# Shaping an antibody interface against ribosomal protein L29

A helical aspartate, with a lysine and an arginine nearby and hydrophobic residues alongside, distinguished the site studied here. The target was 50S ribosomal protein L29 from Acidobacteriota, possibly a single domain of it, and the binder was an antibody Fv. All structures and effects described here were computed from models of the interface, and none was measured.

Target sequence: MAFMGGSAYAMANSLTDGYILPSPVNLKRLTTEELRELQFEVEKLLRDLRGIIPDQADSLALQKRNQRLMRLQQALSVIASFASLRARGRA

Starting design: VH: QVQLLESGGGLVQPGRSLRLSCAASGFTLTRENMHWVRQPPGKGLEWVSGSLSHKEKAVYADSVKGRFTISRDSAKNSLHLQMNSLRVEDTALYYCAKVPTPEELGGIFSQAFDIWGQGTMVTVSS VL: AIRMTQSPSSLSASVGDRVTITCRASQSIDDDLNWYQQKPGKAPNLLIYAASYLFSGVPSRFSGSGSGTDFTLTISSLQPEDFATYYCQQDMYYPITFGGGTKVEIK

Predicted starting complex, target first:
């Protein structure tokens, strides 16, 4: 297992908080099955966090939510692109 | 196989506290979102609180926010609901419920409740 | 909070009837709707998730349809064991909310 943080769950959490970046360097050590596990955890976190709407008067909470959602959306996009390249033998 | 067993209900006076427990077996409480759902006698289902797997983020219904606290105990593999400042309106059967993982649903994402406990009854009365 | 309006609140039907129950959300919830069956003295059982996916072990006479705000649970040929109360539930936004329930009784 090559997940940063020891699991797909831990790696997805680190992506959410910006401790690691979604990049080919961070993803190349994962098997195809491990990439699918990470994709599921990222999508789960995206849906969980999207469902939480802070008080509209709490601008800091809204900003933090938006940052986390953007990180997860970018991570999901990069994981999907990397998985596609690997399926064609180019990653 | 996978089972949830609630306990800790009882009869209490308004303003008092109770702590509910939900023992999980057949899986480890790490990746699953877990929830409390209640049903007043003869009435419908009402969501109370959720513990999301992401850093154990807690979410609450407005009616219980500030009074109830949801938590996990990894050593006991259990979910808990600390209920303070209880009101007559909190009288209900309290269910513990589990959300399936995407793997369990063939990659479909849902926050449905696939496993429920039997419930534990909380009665708040003078 | 998203209000879930379920109708009818009760209905009477005979074995073999086609039964239709509707659920309306106060705003769009995409496909994020689930259906449950509950018999007296028992916990709810999941029937349908994500509007239209049949949960494992649920008979094929149950089906779900709809998206956005309007959703339907259909029982194509009612069986004796289907007399129960049915609930819809949205899971797009917190707080999670249920419909008021539909009691299906023997005619």
């Amino acid at each position: 297992m090559a997940f940063m943080g020891g699991s797909a769950y831990a790696m997805a959490n680190s992506l959410t908080d910006g401790y690691i970046l979604p990049s080919p360097v961070n993803l190349k050590r994962l098997t195809t099955e491990e990439l699918r596990e990470l994709q599921f955890e990222v999508e789960k976190l995206l849906r969980d966090l999207r469902g939480i709407i802070p008080d509209q008067a709490d601008s800091l909470a809204l900003q933090k939510r938006n940052q986390r959602l953007m990180r997860l959306q970018q991570a999901l996009s990069v994981i999907a692109s990397f998985a596609s390249l690997r399926a064609r033998g180019r990653a | 196989q996978v089972q949830l067993l609630e306990s800790g209900g009882g009869l209490v006076q308004p303003g008092r506290s109770l702590r509910l427990s939900c023992a999980a077996s057949g899986f480890t409480l790490t990746r699953e979102n877990m929830h409390w759902v209640r049903q007043p006698p003869g009435k419908g289902l009402e969501w109370v609180s959720g513990s999301l797997s992401h850093k154990e983020k807690a979410v609450y219904a407005d009616s219980v926010k500030g009074r109830f606290t949801i938590s996990r105990d990894s050593a006991k593999n259990s979910l808990h609901l600390q209920m303070n400042s209880l009101r007559v309106e909190d009288t209900a059967l309290y269910y513990c419920a589990k959300v399936p993982t995407p793997e369990e649903l063939g990659g479909i994402f849902s926050q449905a409740f696939d496993i429920w406990g039997q419930g534990t009854m909380v009665t708040v009365s003078s | 909070a998203i209000r879930m309006t379920q109708s009818p609140s009760s209905l009477s039907a005979s074995v073999g009837d086609r039964v239709t129950i509707t659920c309306r959300a106060s705003q769009s919830i995409d496909d994020d709707l689930n259906w449950y069956q509950q018999k007296p003295g028992k916990a709810p059982n999941l029937l349908i998730y994500a509007a239209s996916y049949l949960f494992s072990g649920v008979p094929s006479r149950f089906s779900g349809s709809g998206s956005g705000t309007d959703f339907t649970l259909t029982i194509s040929s009612l069986q004796p064991e289907d007399f129960a109360t049915y609930y819809c539930q949205q899971d797009m936004y917190y707080p999670i909310t249920f419909g008021g329930g539909t009691k299906v009784e023997i005619k």

Numbering is sequential along each chain. Binder residues are marked heavy or light, and unmarked residues belong to the target. Each design was made from, and compared with, the running best.

## 1. Heavy Arg31→Gly, heavy Lys55→Leu, light Asp32→Glu

Heavy Arg31 had formed a salt bridge with Glu41, heavy Lys55 another with Asp17, and light Asp32 had grazed Arg47. Predicted binding was weaker. The leucine lay against Leu45, Asp48 and Leu49, and the glutamate paired with Arg47 and Arg50, but these gains apparently did not repay the lost heavy-chain salt bridges and hydrogen bonds.

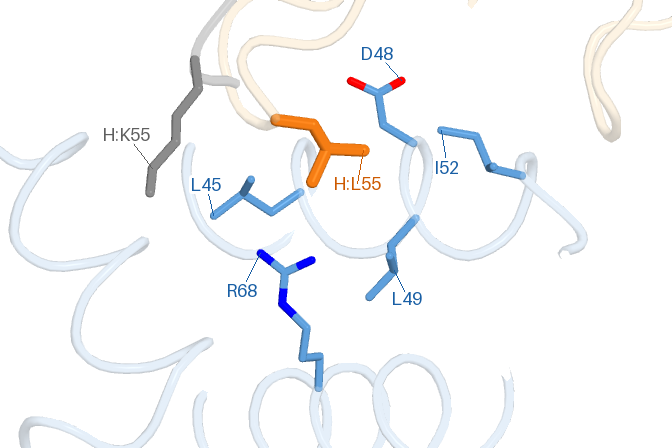
Heavy Lys55→Leu near Leu45, Asp48 and Leu49, with the old binder laid onto the new pose (old side chain gray, new orange, target residues blue). In every panel, a dashed line is a polar contact in that particular model; only those that persist from model to model count as bonds in the text.

## 2. Heavy Arg31→Thr, Asn33→Arg, Lys57→Arg, Gly107→Ile

Besides the heavy Arg31 salt bridge, these positions had supplied hydrogen bonds from heavy Asn33 to Lys44 and Asp48, packing of heavy Lys57 on Ile52, and a faint touch of heavy Gly107 on Phe40. Predicted affinity fell sharply. No reliable pose emerged, although an arginine beside Lys44 could plausibly have caused crowding and repulsion.

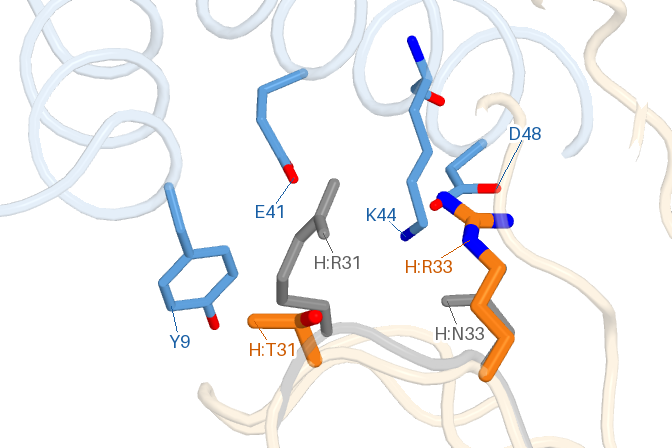
Heavy Asn33→Arg and Arg31→Thr near Glu41, Lys44 and Asp48, laid onto the earlier pose.

## 3. Heavy Arg31→Pro, Ser53→Phe, Gly107→Phe, light Tyr93→Arg

Heavy Arg31 and Gly107 had sat by Glu41 and Phe40, heavy Ser53 had hydrogen-bonded to Tyr9 and Lys44, and light Tyr93 had covered Gly51 and Ile53. This design was expected to be a weaker binder. The antibody shifted, placing heavy Phe107 on Tyr19 and light Arg93 by Arg29 and Glu34, which suggested that the original site no longer fitted.

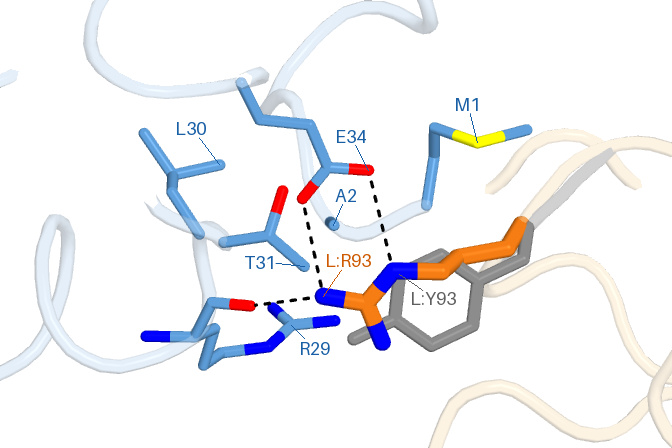
Light Tyr93→Arg near Arg29 and Glu34, with the old binder laid onto the new pose.

## 4. Heavy His54→Tyr

In CDR-H2, the histidine had hydrogen-bonded to Asn13 and rested on Thr16 and Leu45. The mutation was predicted to be advantageous, and became part of the running best. Tyrosine kept that packing, reached Leu49 and traded the Asn13 bond for one to Asp17. Its longer ring and hydroxyl probably suited a leucine patch with a polar rim.

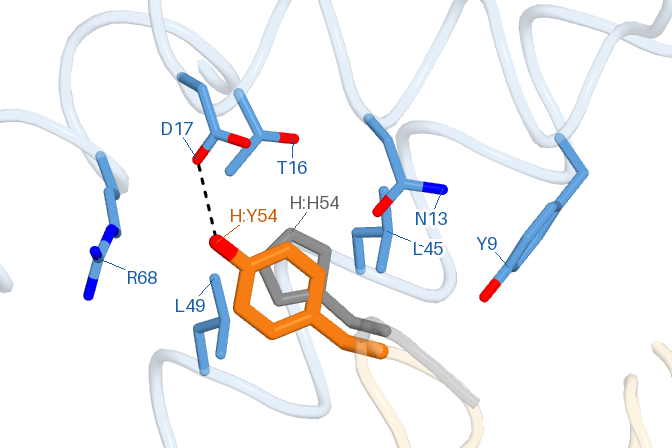
Heavy His54→Tyr among Asn13, Thr16, Asp17, Leu45 and Leu49.

## 5. Heavy Ser53→Ala, Ala58→Ser, light Ile96→Thr

Only heavy Ser53 had made lasting contacts, with Tyr9 and Lys44. Predicted affinity rose, and all three mutations were carried forward. Alanine kept the backbone bond to Tyr9 but lost the bond to Lys44. Heavy Tyr54 left Thr16 and Asp17 for Asp48, and light Met92 met Arg50. The loop may have seated better, although no single mutation could be credited.

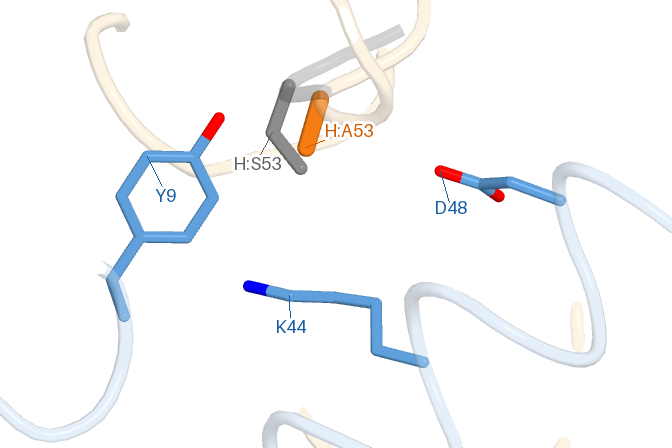
Heavy Ser53→Ala near Tyr9, Lys44 and Asp48.

## 6. Heavy Pro102→Thr, Gly106→Ser, light Met92→Phe, Tyr93→Arg

Heavy Pro102 had rested on Phe40, light Met92 on Arg50 and light Tyr93 on Ile53, while heavy Gly106 had no stable partner. The combination was predicted to be severely damaging. Contacts with Phe40 and Ile53 survived and only that with Arg50 loosened, too little to explain the loss. Replacing proline and glycine might have disturbed CDR-H3.

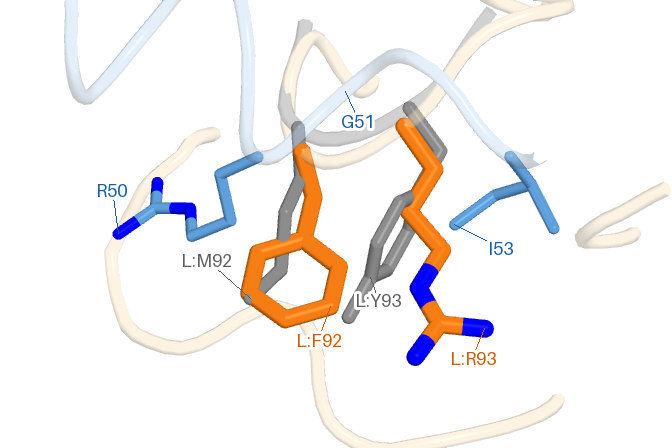
Light Tyr93→Arg and Met92→Phe near Arg50, Gly51 and Ile53.

## 7. Heavy Ala53→Ser, Tyr54→His, Phe109→Tyr

Heavy Ala53 had bonded to Tyr9, heavy Tyr54 had engaged Leu45, Asp48, Leu49 and Arg68, and heavy Phe109 had lain on Glu43 and Arg47. Predicted binding was much weaker. Hydrogen bonds to Lys44 and Asn13 returned, and heavy Tyr109 bonded to Arg47 and Asp48. Histidine, however, missed Asp48, Leu49 and Arg68, a loss that probably outweighed the added polar contacts.

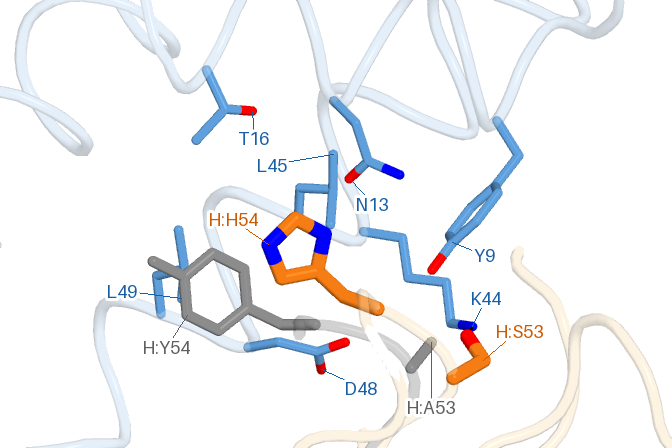
Heavy Tyr54→His and Ala53→Ser near Asn13, Lys44, Leu45 and Leu49.

## 8. Heavy Leu52→Pro, Tyr54→Met, Gly106→Arg, light Asp32→Ser

Heavy Leu52 had spanned Asp48 and Ile52 beside heavy Tyr54 on the leucine patch. Light Asp32 had paired with Arg47 and Arg50, and heavy Gly106 was free. A far weaker binder was expected, and its placement was uncertain. Proline may have distorted CDR-H2 just as the aromatic ring and a complementary charge were removed.

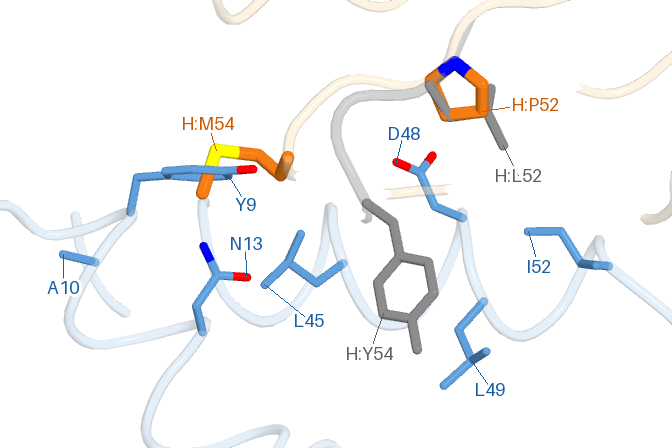
Heavy Tyr54→Met and Leu52→Pro near Leu45, Asp48, Leu49 and Ile52, laid onto the earlier pose.

## 9. Heavy Leu52→His, Pro102→Phe, Gly107→Phe, Phe109→Tyr

In order, these residues had touched Asp48 and Ile52, rested on Phe40, brushed Phe40, and covered Glu43 and Arg47. Predicted affinity dropped steeply. The antibody moved to a surface including Ala2, Met4, Ile20 and Arg29, perhaps because the added rings could not fit around Phe40.

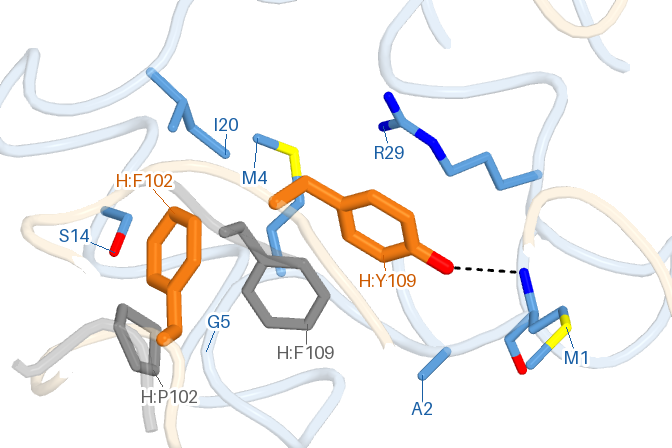
Heavy Phe109→Tyr and Pro102→Phe near Met4, Ile20 and Arg29, with the old binder laid onto the new pose.

## 10. Heavy Arg31→His

In the running best, this CDR-H1 arginine retained only a backbone hydrogen bond to Lys44. The mutation was predicted to be tolerated, with no clear gain, and was not adopted. Histidine preserved the bond and leaned on Tyr9, so the arginine side chain seemed dispensable here.

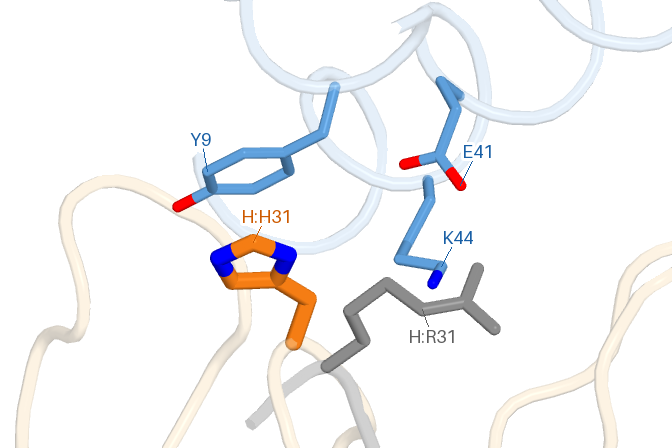
Heavy Arg31→His near Tyr9, Glu41 and Lys44.

## 11. Heavy Phe109→Lys

This CDR-H3 ring had lain across Glu43 and Arg47. Predicted binding was essentially unchanged, and phenylalanine stayed. Lysine sat near the like charge of Arg50, and light Asp32 lost Arg47, but backbone bonds from heavy Pro100 and Ser110 to Arg47 may have compensated.

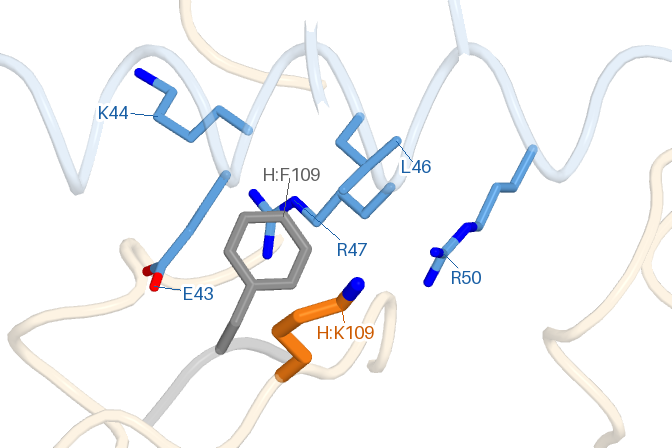
Heavy Phe109→Lys near Glu43, Arg47 and Arg50.

## 12. Heavy Leu52→Phe, Lys57→Leu, Phe109→Asp, light Tyr94→Pro

Heavy Leu52 and Lys57 had flanked Ile52, heavy Phe109 had covered Glu43 and Arg47, and light Tyr94 had bonded backbone to backbone with Gly51. These mutations were predicted to be highly damaging, and the complex could not be modelled with confidence. Proline lacks an amide hydrogen and restricts the backbone, so it may have broken the Gly51 pairing.

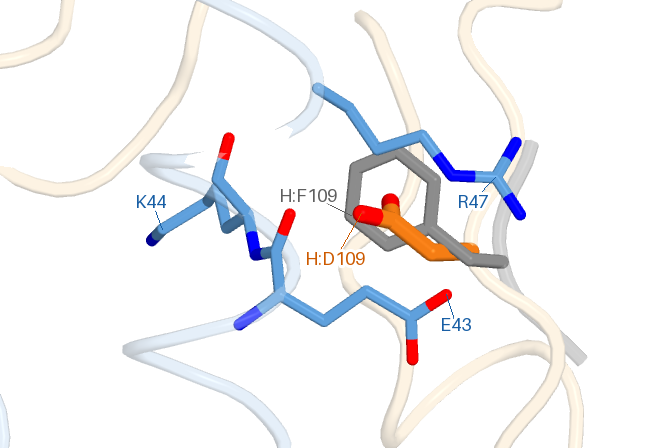
Heavy Phe109→Asp near Glu43, Lys44 and Arg47, laid onto the earlier pose.

## 13. Heavy Ala53→Ser, Tyr54→His, Lys55→Leu, light Asp32→Tyr

Heavy Ala53 and Tyr54 had held Tyr9 and the leucine patch, heavy Lys55 had paired with Asp17, and light Asp32 with Arg47 and Arg50. Predicted affinity fell greatly. Histidine turned toward Tyr9, Glu41 and Lys44, while heavy Leu55 and light Tyr32 merely rested on Asp48 and Arg50. Losing charge pairs along with the Leu49 contact was the likely cost.

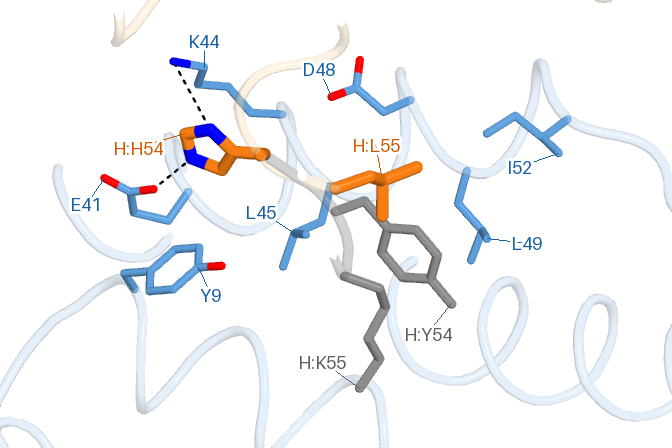
Heavy Tyr54→His and Lys55→Leu near Tyr9, Glu41, Lys44 and Asp48.

## 14. Light Met92→Glu

This CDR-L3 methionine had lain against Arg50. Predicted affinity held level, and the mutation was set aside. Glutamate only grazed Arg50, and light Asp32 lost its salt bridges, possibly offset by new heavy-chain contacts with Lys44, Arg47 and Ile52. A nearby opposite charge thus did not guarantee an ion pair.

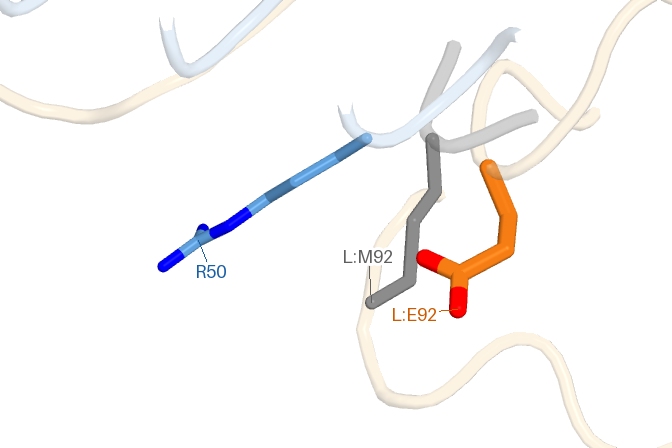
Light Met92→Glu near Arg50.

## 15. Heavy Arg31→His, Glu56→Asp, Val99→Gly, Glu104→Ser

Of these, only heavy Arg31 had consistently touched the target, through its backbone bond to Lys44. Predicted binding was stronger, and the design became the running best. Histidine again met Tyr9, heavy Glu32 gained a salt bridge to Lys44, and heavy Tyr54 exchanged packing on Leu45 for Arg68. Because the histidine alone had been neutral, the other mutations probably contributed indirectly, perhaps by adjusting the loops.

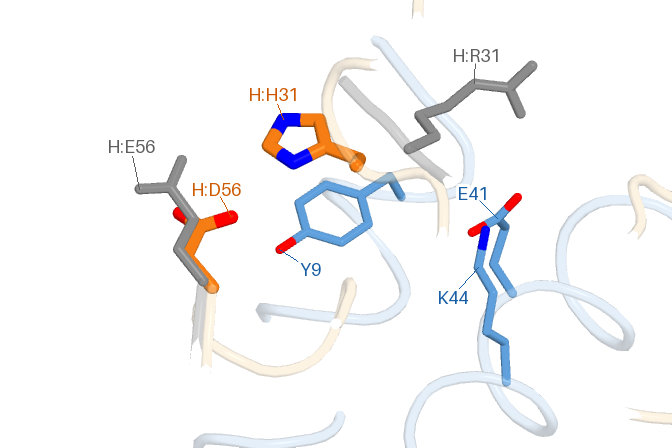
Heavy Arg31→His and Glu56→Asp, with Tyr9, Glu41 and Lys44.

## 16. Heavy Lys57→Arg

The lysine had rested on Ile52. The exchange was predicted to be neutral and was not retained. Arginine made the same contact, presumably because both residues offer an aliphatic stem.

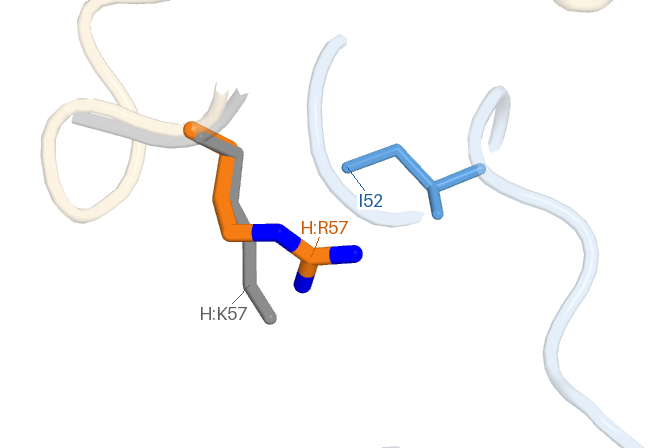
Heavy Lys57→Arg beside Ile52.

## 17. Heavy Asn33→Ile, Leu52→Val, Tyr54→Arg

All three residues had contacted Asp48, and they had also reached Lys44, Ile52, and Leu49 and Arg68, respectively. The design was expected to bind far more weakly. It yielded no dependable pose, but isoleucine could not have replaced the asparagine's side-chain hydrogen bonding, and arginine may have repelled Arg68.

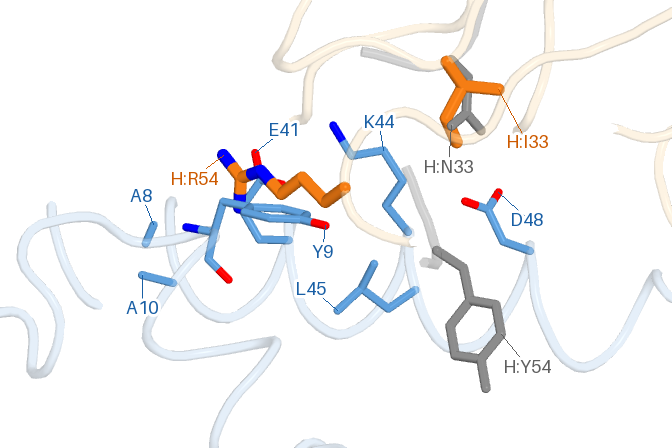
Heavy Tyr54→Arg and Asn33→Ile near Lys44, Leu45 and Asp48, laid onto the earlier pose.

## 18. Heavy Glu32→Met

The glutamate had formed a salt bridge with Lys44. Its replacement was predicted to be tolerated, without displacing the running best. Methionine scarcely reached Lys44, which suggested that this ion pair contributed little.

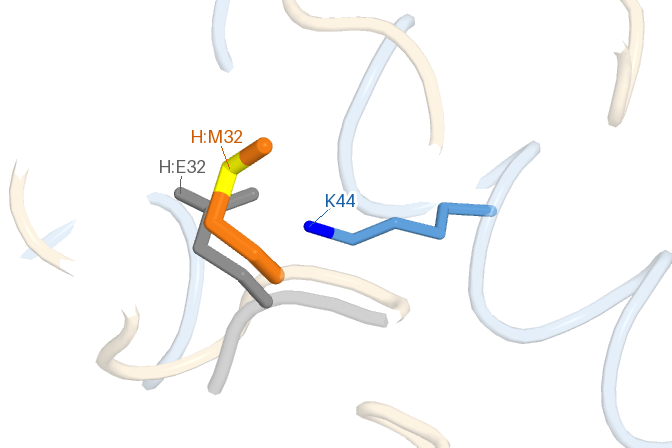
Heavy Glu32→Met near Lys44.

## What the predictions favored

Design 15 was the best overall, with a confidently modelled interface and far stronger predicted binding than the start. It carried heavy Arg31→His, Ser53→Ala, His54→Tyr, Glu56→Asp, Ala58→Ser, Val99→Gly and Glu104→Ser, with light Ile96→Thr.

Final design: VH: QVQLLESGGGLVQPGRSLRLSCAASGFTLTHENMHWVRQPPGKGLEWVSGSLAYKDKSVYADSVKGRFTISRDSAKNSLHLQMNSLRVEDTALYYCAKGPTPESLGGIFSQAFDIWGQGTMVTVSS VL: AIRMTQSPSSLSASVGDRVTITCRASQSIDDDLNWYQQKPGKAPNLLIYAASYLFSGVPSRFSGSGSGTDFTLTISSLQPEDFATYYCQQDMYYPTTFGGGTKVEIK

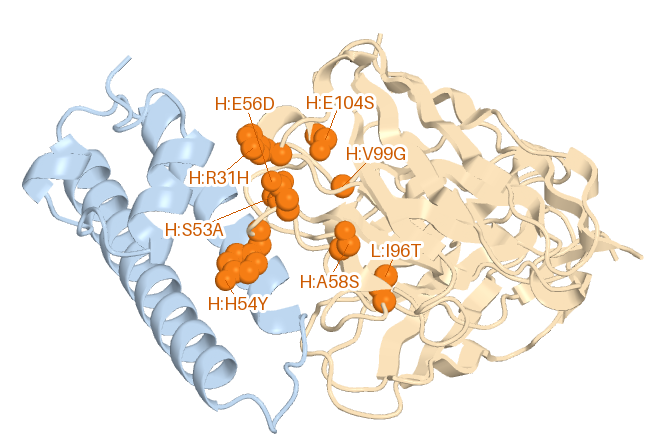
The whole final complex, with the target pale blue, the binder pale orange and side chains differing from the start as orange spheres.

The predictions favored a binder that enclosed Asp48, with polar heavy Asn33 and Gln111, aliphatic heavy Leu52, small heavy Ala53 and aromatic heavy Tyr54. That tyrosine, which also reached Leu49 and Arg68, was the only mutation predicted to help on its own. Around this core, the favored design placed heavy Lys55 opposite Asp17, acidic light Asp32 and Asp91 opposite Arg47, heavy Pro102 on Phe40, and light Tyr93 and Tyr94 on the loop from Gly51 to Ile53.

Heavy positions 31, 32, 57 and 109 and light position 92 each accepted an alternative. The predictions disfavored replacing heavy Asn33, Leu52, Tyr54 or Lys55, adding bulk near Phe40, and putting arginine or proline in place of the light-chain tyrosines, although each of these cautions rested on mutations made in combination.